Researcher: The target is an AMMECR1 domain-containing protein from Archaea: MEVTILTKPEPYSEPKKMLPDLVRIGRDGLIVSRGPFSGLLLPQVAPECGFDAMDFLSQTCLKAGLPPDAWLDEDTEVQHFEAQIFAEAAPEREVIEKSYADTTCGT

The starting binder is a nanobody: QVQLQESGGGSVQPGGSLTLSCAASGYTFSKAKIGWFRQAPGKENEGVAAIILLFDIKTYADSVKGRFTISRDNAKDTVYLRMNSLKPEDTAIYYCASQLFSYVSHGKYDYWGQGTQVTVSS

Modeller: All structures and binding effects here are model predictions, so experiments could show something different.

Researcher: Numbering each chain sequentially, say whether S102T in the binder's CDR3 raises binding.

Modeller: It doesn't; predicted binding is flat. Serine only grazes the target's Leu42, Val45 and Thr104, and threonine does the same despite its extra methyl group. The starting design remains the baseline.

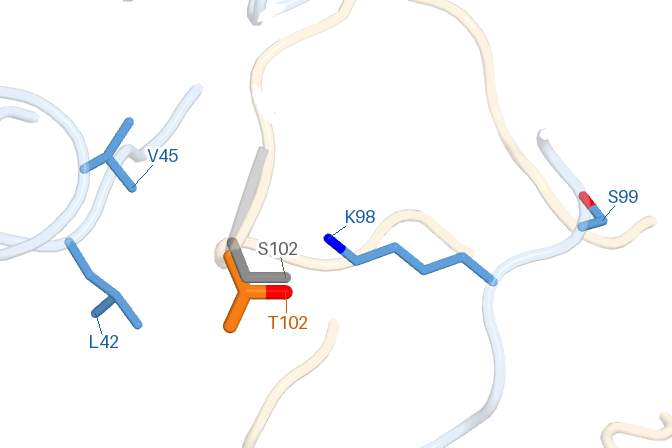
S102T near target Leu42 and Val45, with the old side chain gray, the new one orange and target residues blue. These views use one predicted model apiece and draw its polar contacts as dashes; the text counts only contacts that most of the models share.

Researcher: Are L54Y, L100K and Y111L together likely to make the binder stickier?

Modeller: No, likely unchanged, so the baseline stays. In CDR2, Tyr54 keeps leucine's contact with target Leu6 and adds a hydrogen bond to its backbone. In CDR3, Lys100 still binds target Lys63 through its backbone, and neither residue at 111 makes steady contact. The binder's Phe101 and Ser105 lose hydrogen bonds, perhaps offsetting the new one.

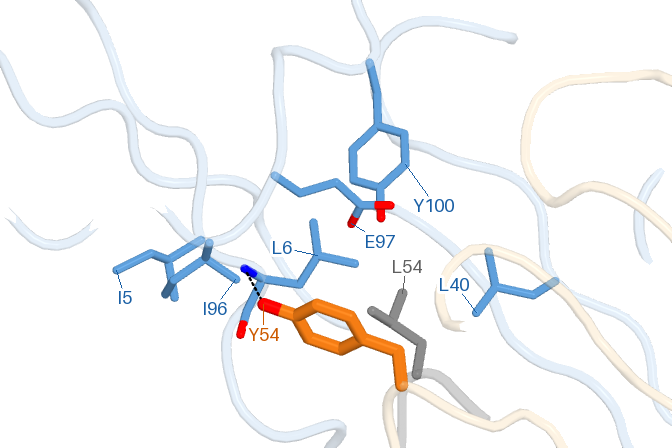
L54Y beside target Leu6, Leu40 and Ile96.

Researcher: Would L54R with F101V make the binder better?

Modeller: Probably not; it looks far worse, and no reliable bound structure emerges. The pair puts a charge where Leu54 meets target Leu6 and removes the ring lying against target Leu40 and Leu42. Either change could be responsible.

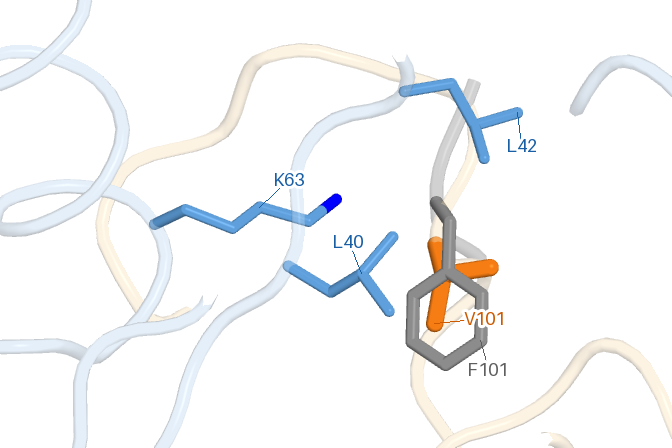
F101V with target Leu40, Leu42 and Lys63.

Researcher: What's the verdict on F101V alone?

Modeller: Neutral. Predicted binding is unchanged, and the baseline stands. Valine still reaches target Leu40 and Leu42, though the backbone hydrogen bond to Leu42 goes. A smaller hydrophobic residue seems sufficient, which points to L54R, alone or in combination, as the previous design's problem.

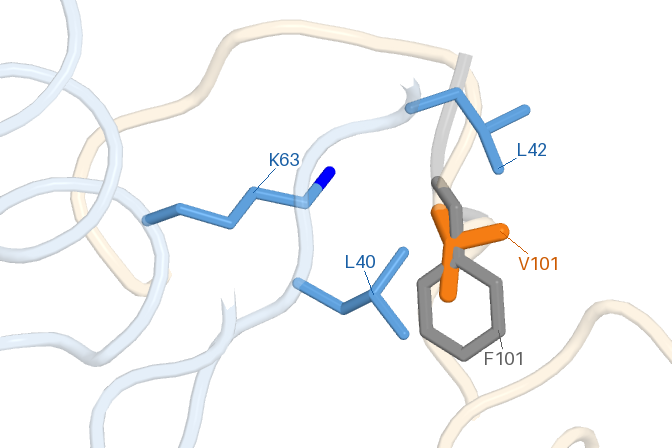
F101V beside target Leu40 and Leu42.

Researcher: Say whether F55I raises binding.

Modeller: It doesn't; it lowers predicted binding sharply, leaving no trustworthy pose. Phe55 in CDR2 nestles among the target's Leu6, Pro9, Ile31, Leu40 and Phe81. Isoleucine is also hydrophobic, so this patch probably needs the size and flat shape of the ring.

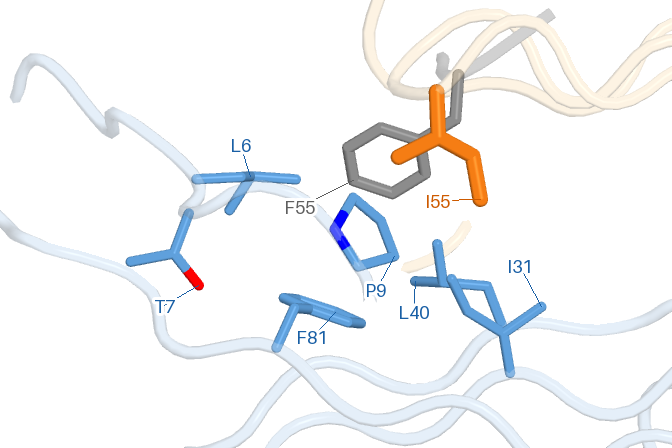
F55I among target Leu6, Pro9, Ile31, Leu40 and Phe81.

Researcher: Is S102V likely to make the binder stickier?

Modeller: No, likely unchanged. Where serine hardly engages, valine rests against target Tyr100 and forms a backbone hydrogen bond with target Thr104. The binder's Lys31 also gains a salt bridge to target Glu97, but its Phe101 and Ser105 lose hydrogen bonds. The trade seems even, and the baseline stays.

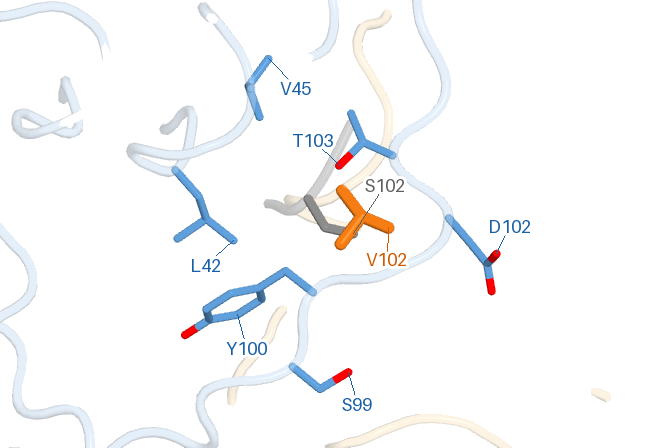
S102V near target Leu42, Val45 and Tyr100.

Researcher: Would L100S make the binder better?

Modeller: Probably not; it looks unchanged and isn't kept. Both residues hydrogen-bond to target Lys63 through their backbone, which probably explains why the side chain matters little.

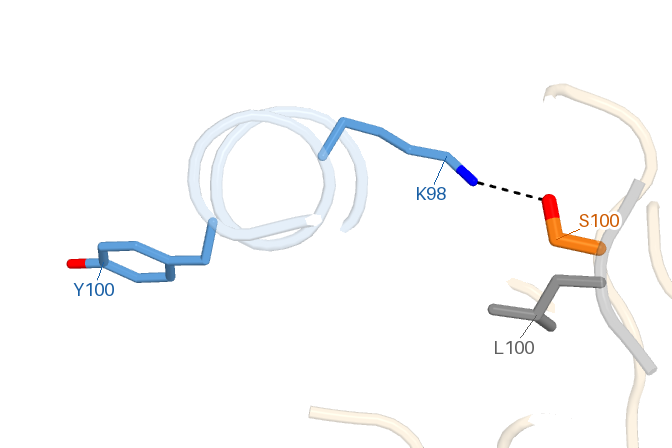
L100S near target Lys98 and Tyr100.

Researcher: What's the verdict on Q99R with F101Y?

Modeller: Strongly unfavourable, with much weaker predicted binding and no dependable pose. Gln99 in CDR3 lies against target Lys63 and hydrogen-bonds to its backbone, so arginine may bring crowding and charge repulsion. Tyrosine adds a polar hydroxyl near target Leu40 and Leu42. The two effects can't be separated.

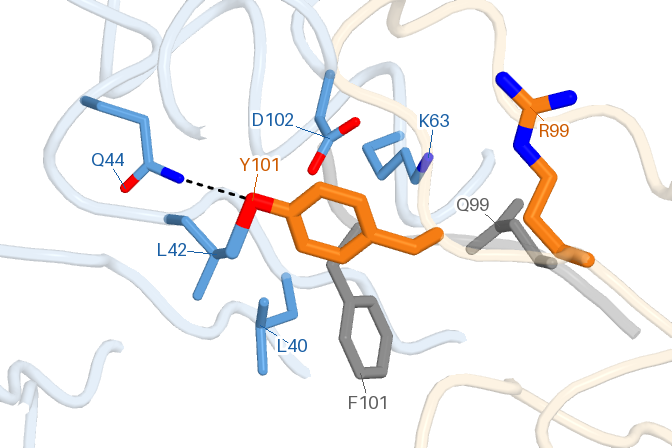
Q99R and F101Y with target Leu40, Leu42 and Lys63.

Researcher: Say whether K33Q raises binding.

Modeller: It does in the prediction, and this becomes the baseline. In CDR1, glutamine keeps lysine's hydrogen bond to the backbone of target Ser38 and adds one to its side chain, while binder Ser105 loses its bond to target Lys63. The new bond may contribute, but the benefit could simply come from removing a long, positive side chain beside this strand.

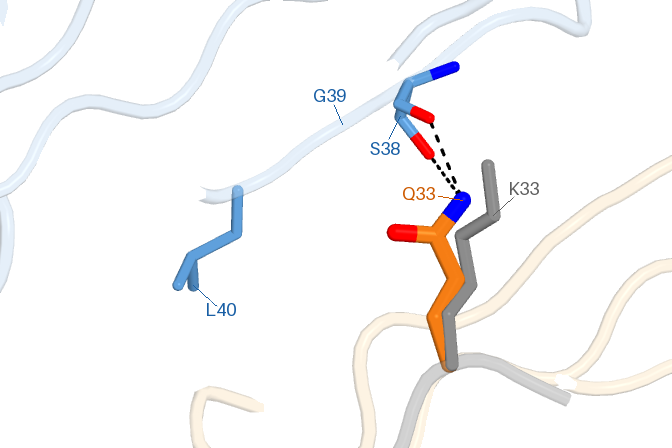
K33Q beside target Ser38, Gly39 and Leu40.

Researcher: Are I52L, F101M and S105D likely to make the binder stickier?

Modeller: No, likely less sticky. Asp105 gains a salt bridge to target Lys63, and Met101 keeps the contacts with target Leu40 and Leu42. But Leu52 in CDR2 only brushes Leu40, where isoleucine sits snugly. Binder Gln33 also loses its bond to the backbone of target Ser38, and framework Ala61 leaves target Pro36. That loosening may outweigh the salt bridge, though no substitution is isolated.

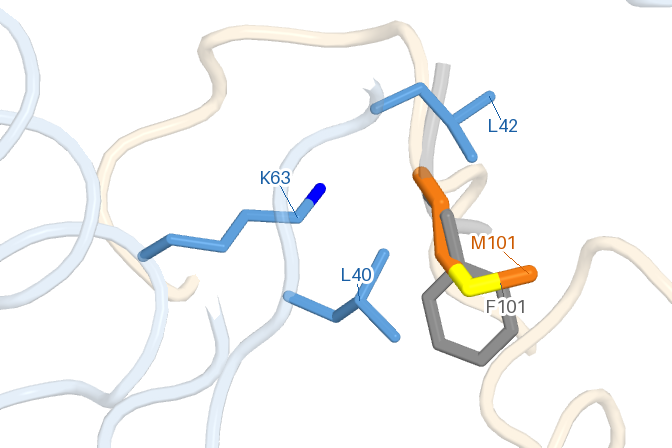
F101M with target Leu40, Leu42 and Lys63.

Researcher: Would S105G with H106Y make the binder better?

Modeller: Probably not; it looks worse. Tyr106 keeps histidine's contact with target Leu62 and also reaches target Gly65, hydrogen-bonding to its backbone. Position 105 stays peripheral. These contacts don't explain the decline, though glycine might make CDR3 too flexible.

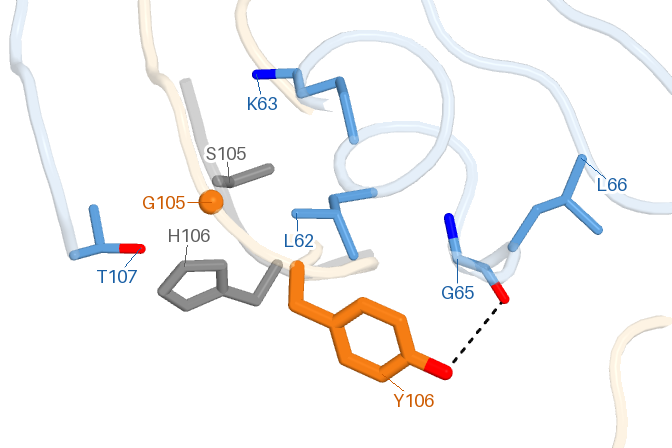
S105G and H106Y near target Leu62, Lys63 and Gly65.

Researcher: What's the verdict on L54S, F55K and S102R?

Modeller: Very unfavourable, with far weaker predicted binding and no credible complex. Serine replaces the leucine touching target Leu6 and Ile96, lysine puts a charge in the phenylalanine's hydrophobic patch, and arginine replaces a lightly engaged serine. Given F55I, losing the ring is the leading suspect, though the others may contribute.

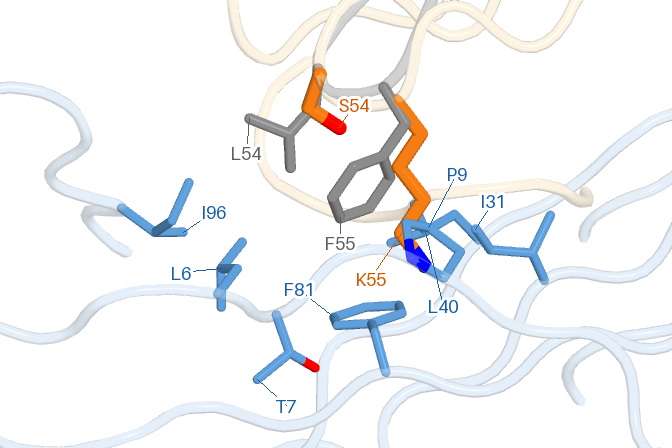
L54S and F55K, laid onto the earlier design's pose, near target Leu6, Ile31, Leu40 and Phe81.

Researcher: Say whether S102K with H106S raises binding.

Modeller: It does, by prediction, and the pair joins the baseline. Lys102 gains a backbone hydrogen bond with target Thr104, while Ser106 largely gives up histidine's contact with target Leu62. Binder Val104 gains target Val45, but binder Phe101 loses target Leu42 and Gln33 loses its bond to target Ser38's side chain. CDR3 may settle better overall. Still, S102V forms the same backbone bond without improving, so that bond alone is a poor explanation.

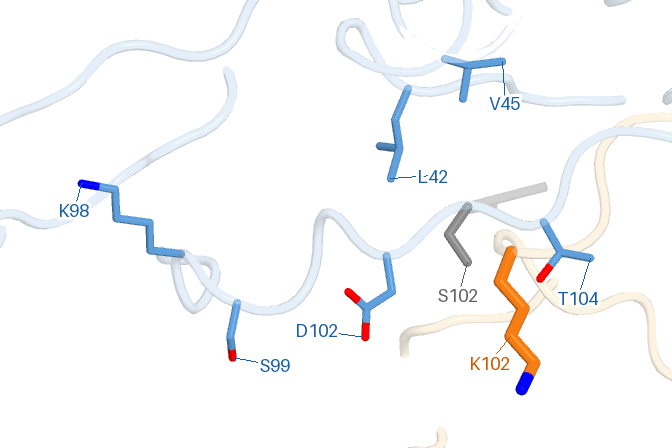
S102K near target Leu42, Asp102 and Thr104.

Researcher: Are K31L, A50L and S106R likely to make the binder stickier?

Modeller: No, likely unchanged, so they aren't kept. In CDR1, position 31 swaps target Tyr100 for target Met1 and Ile85. In CDR2, Leu50 reaches target Ser38, which alanine only skims. Arg106 remains marginal. Meanwhile binder Ile52 loses target Ser38 and Leu40, so the added bulk may just displace existing contacts.

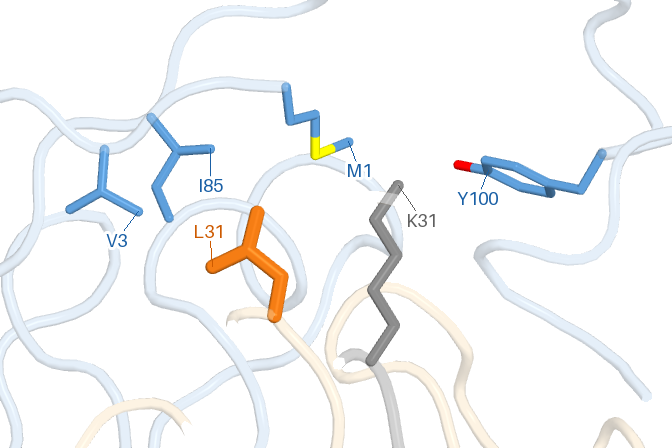
K31L near target Met1, Ile85 and Tyr100.

Researcher: Would Y103R make the binder better?

Modeller: Probably not; it looks worse. The backbone hydrogen bond to target Lys63 survives, but the ring's contact with target Thr104 disappears, and binder Val104 loses target Val45. Tyrosine probably helps seat CDR3 in a way a flexible, charged side chain doesn't.

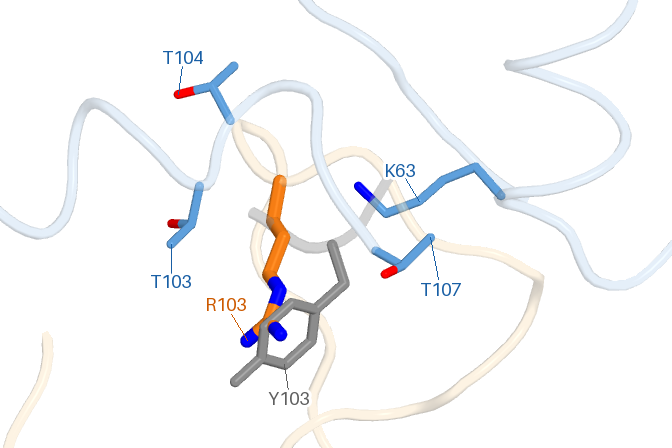
Y103R beside target Lys63 and Thr104.

Researcher: What's the verdict on K31D?

Modeller: Neutral. Computed binding is unchanged, and the baseline holds. Lysine leans on target Tyr100, whereas aspartate has no lasting contact, and other contacts shift both ways. Tolerating a charge reversal suggests this position contributes little.

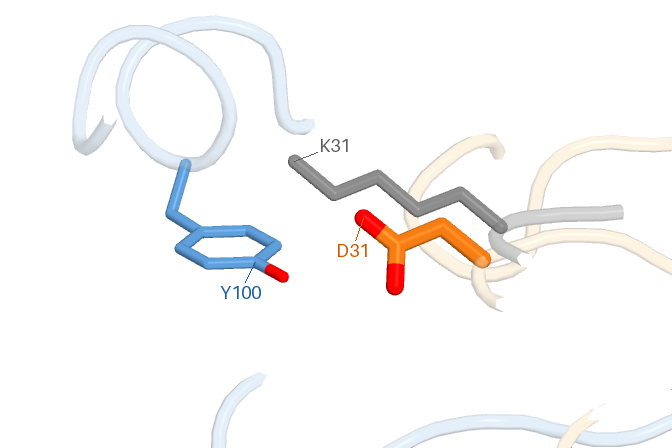
K31D near target Tyr100.

Researcher: Say whether K31D, Q33E and F101I together raise binding.

Modeller: They do in the model, making this the baseline. Glu33 lies against target Ser38 and hydrogen-bonds to its side chain, where glutamine binds its backbone. Ile101 keeps phenylalanine's contacts with target Leu40 and Tyr100 and adds a backbone hydrogen bond to target Lys63. Asp31 only grazes Tyr100. Since K31D alone is neutral, the gain probably involves one or both of the others.

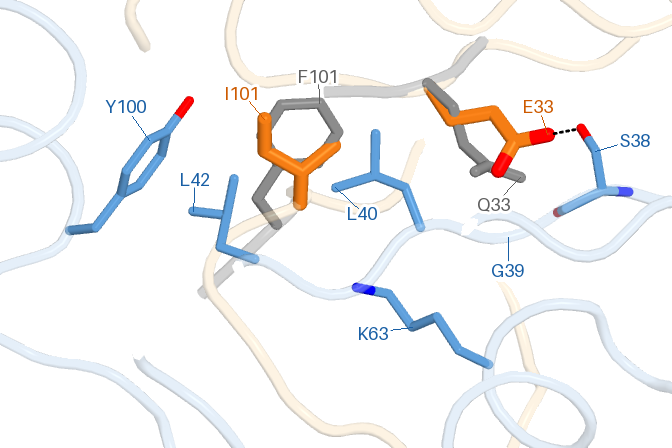
Q33E and F101I with target Ser38, Leu40, Lys63 and Tyr100.

Researcher: Are D31N, Y103L and S105E likely to make the binder stickier?

Modeller: No, likely less sticky. Asn31 has no steady contact, and Glu105 only skims target Lys63, forming no salt bridge. Leu103 keeps the backbone bond to Lys63 but loses target Thr104. That echoes Y103R and makes the missing tyrosine a plausible cause, though it isn't isolated here.

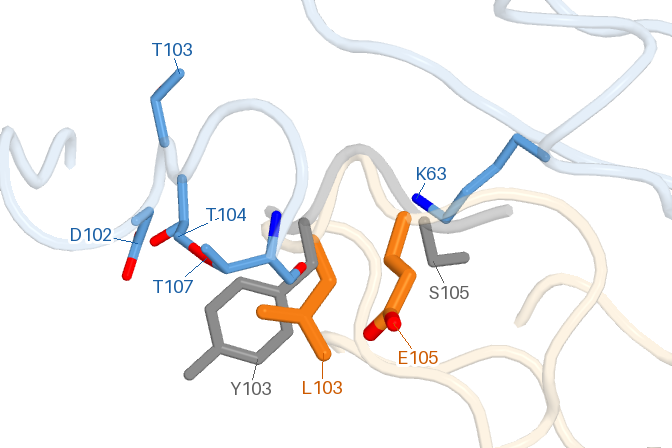
Y103L and S105E near target Lys63 and Thr104.

Researcher: Would E33S make the binder better?

Modeller: Probably not; it looks unchanged, so Glu33 stays. Serine loses glutamate's hydrogen bond and packing with target Ser38 at no evident cost. Those contacts seem dispensable, and being rid of lysine may be what matters here.

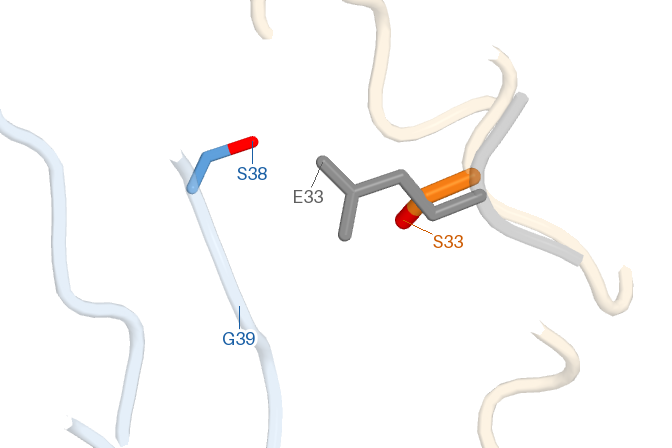
E33S beside target Ser38 and Gly39.

Researcher: Which design comes out best overall?

Modeller: The one carrying K31D, K33E, F101I, S102K and H106S relative to the start. It is predicted to bind far better, with a confidently modelled interface: QVQLQESGGGSVQPGGSLTLSCAASGYTFSDAEIGWFRQAPGKENEGVAAIILLFDIKTYADSVKGRFTISRDNAKDTVYLRMNSLKPEDTAIYYCASQLIKYVSSGKYDYWGQGTQVTVSS

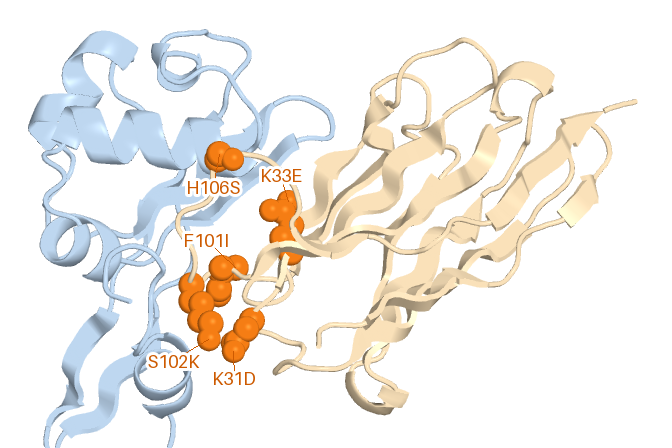
The whole final complex, with the target pale blue, the binder pale orange and side chains that differ from the start as orange spheres.

Researcher: What does this target want from a binder?

Modeller: The predictions favour a hydrophobic CDR2, with the Phe55 ring set among target Leu6, Pro9, Ile31, Leu40 and Phe81, flanked by binder Ile52, Leu54 and Ile57. Binder Thr59 and Ala61 cover target Pro36.

In CDR3, they favour a loop whose backbone hydrogen-bonds to target Leu62 and Lys63. That loop has Gln99 against Lys63, a hydrophobic residue at 101 against target Leu40, Tyr103 against target Thr104, and Val104 against target Val45 and Cys105. Lys102 and Ser106 help as a pair. At binder position 33, glutamine, glutamate or serine looks preferable to lysine, while positions 31 and 100 appear tolerant.

The predictions argue against replacing Phe55 or Tyr103. With less certainty, since these come only in combinations, they also argue against arginine at 54 or 99 and against glycine or an acidic residue at 105.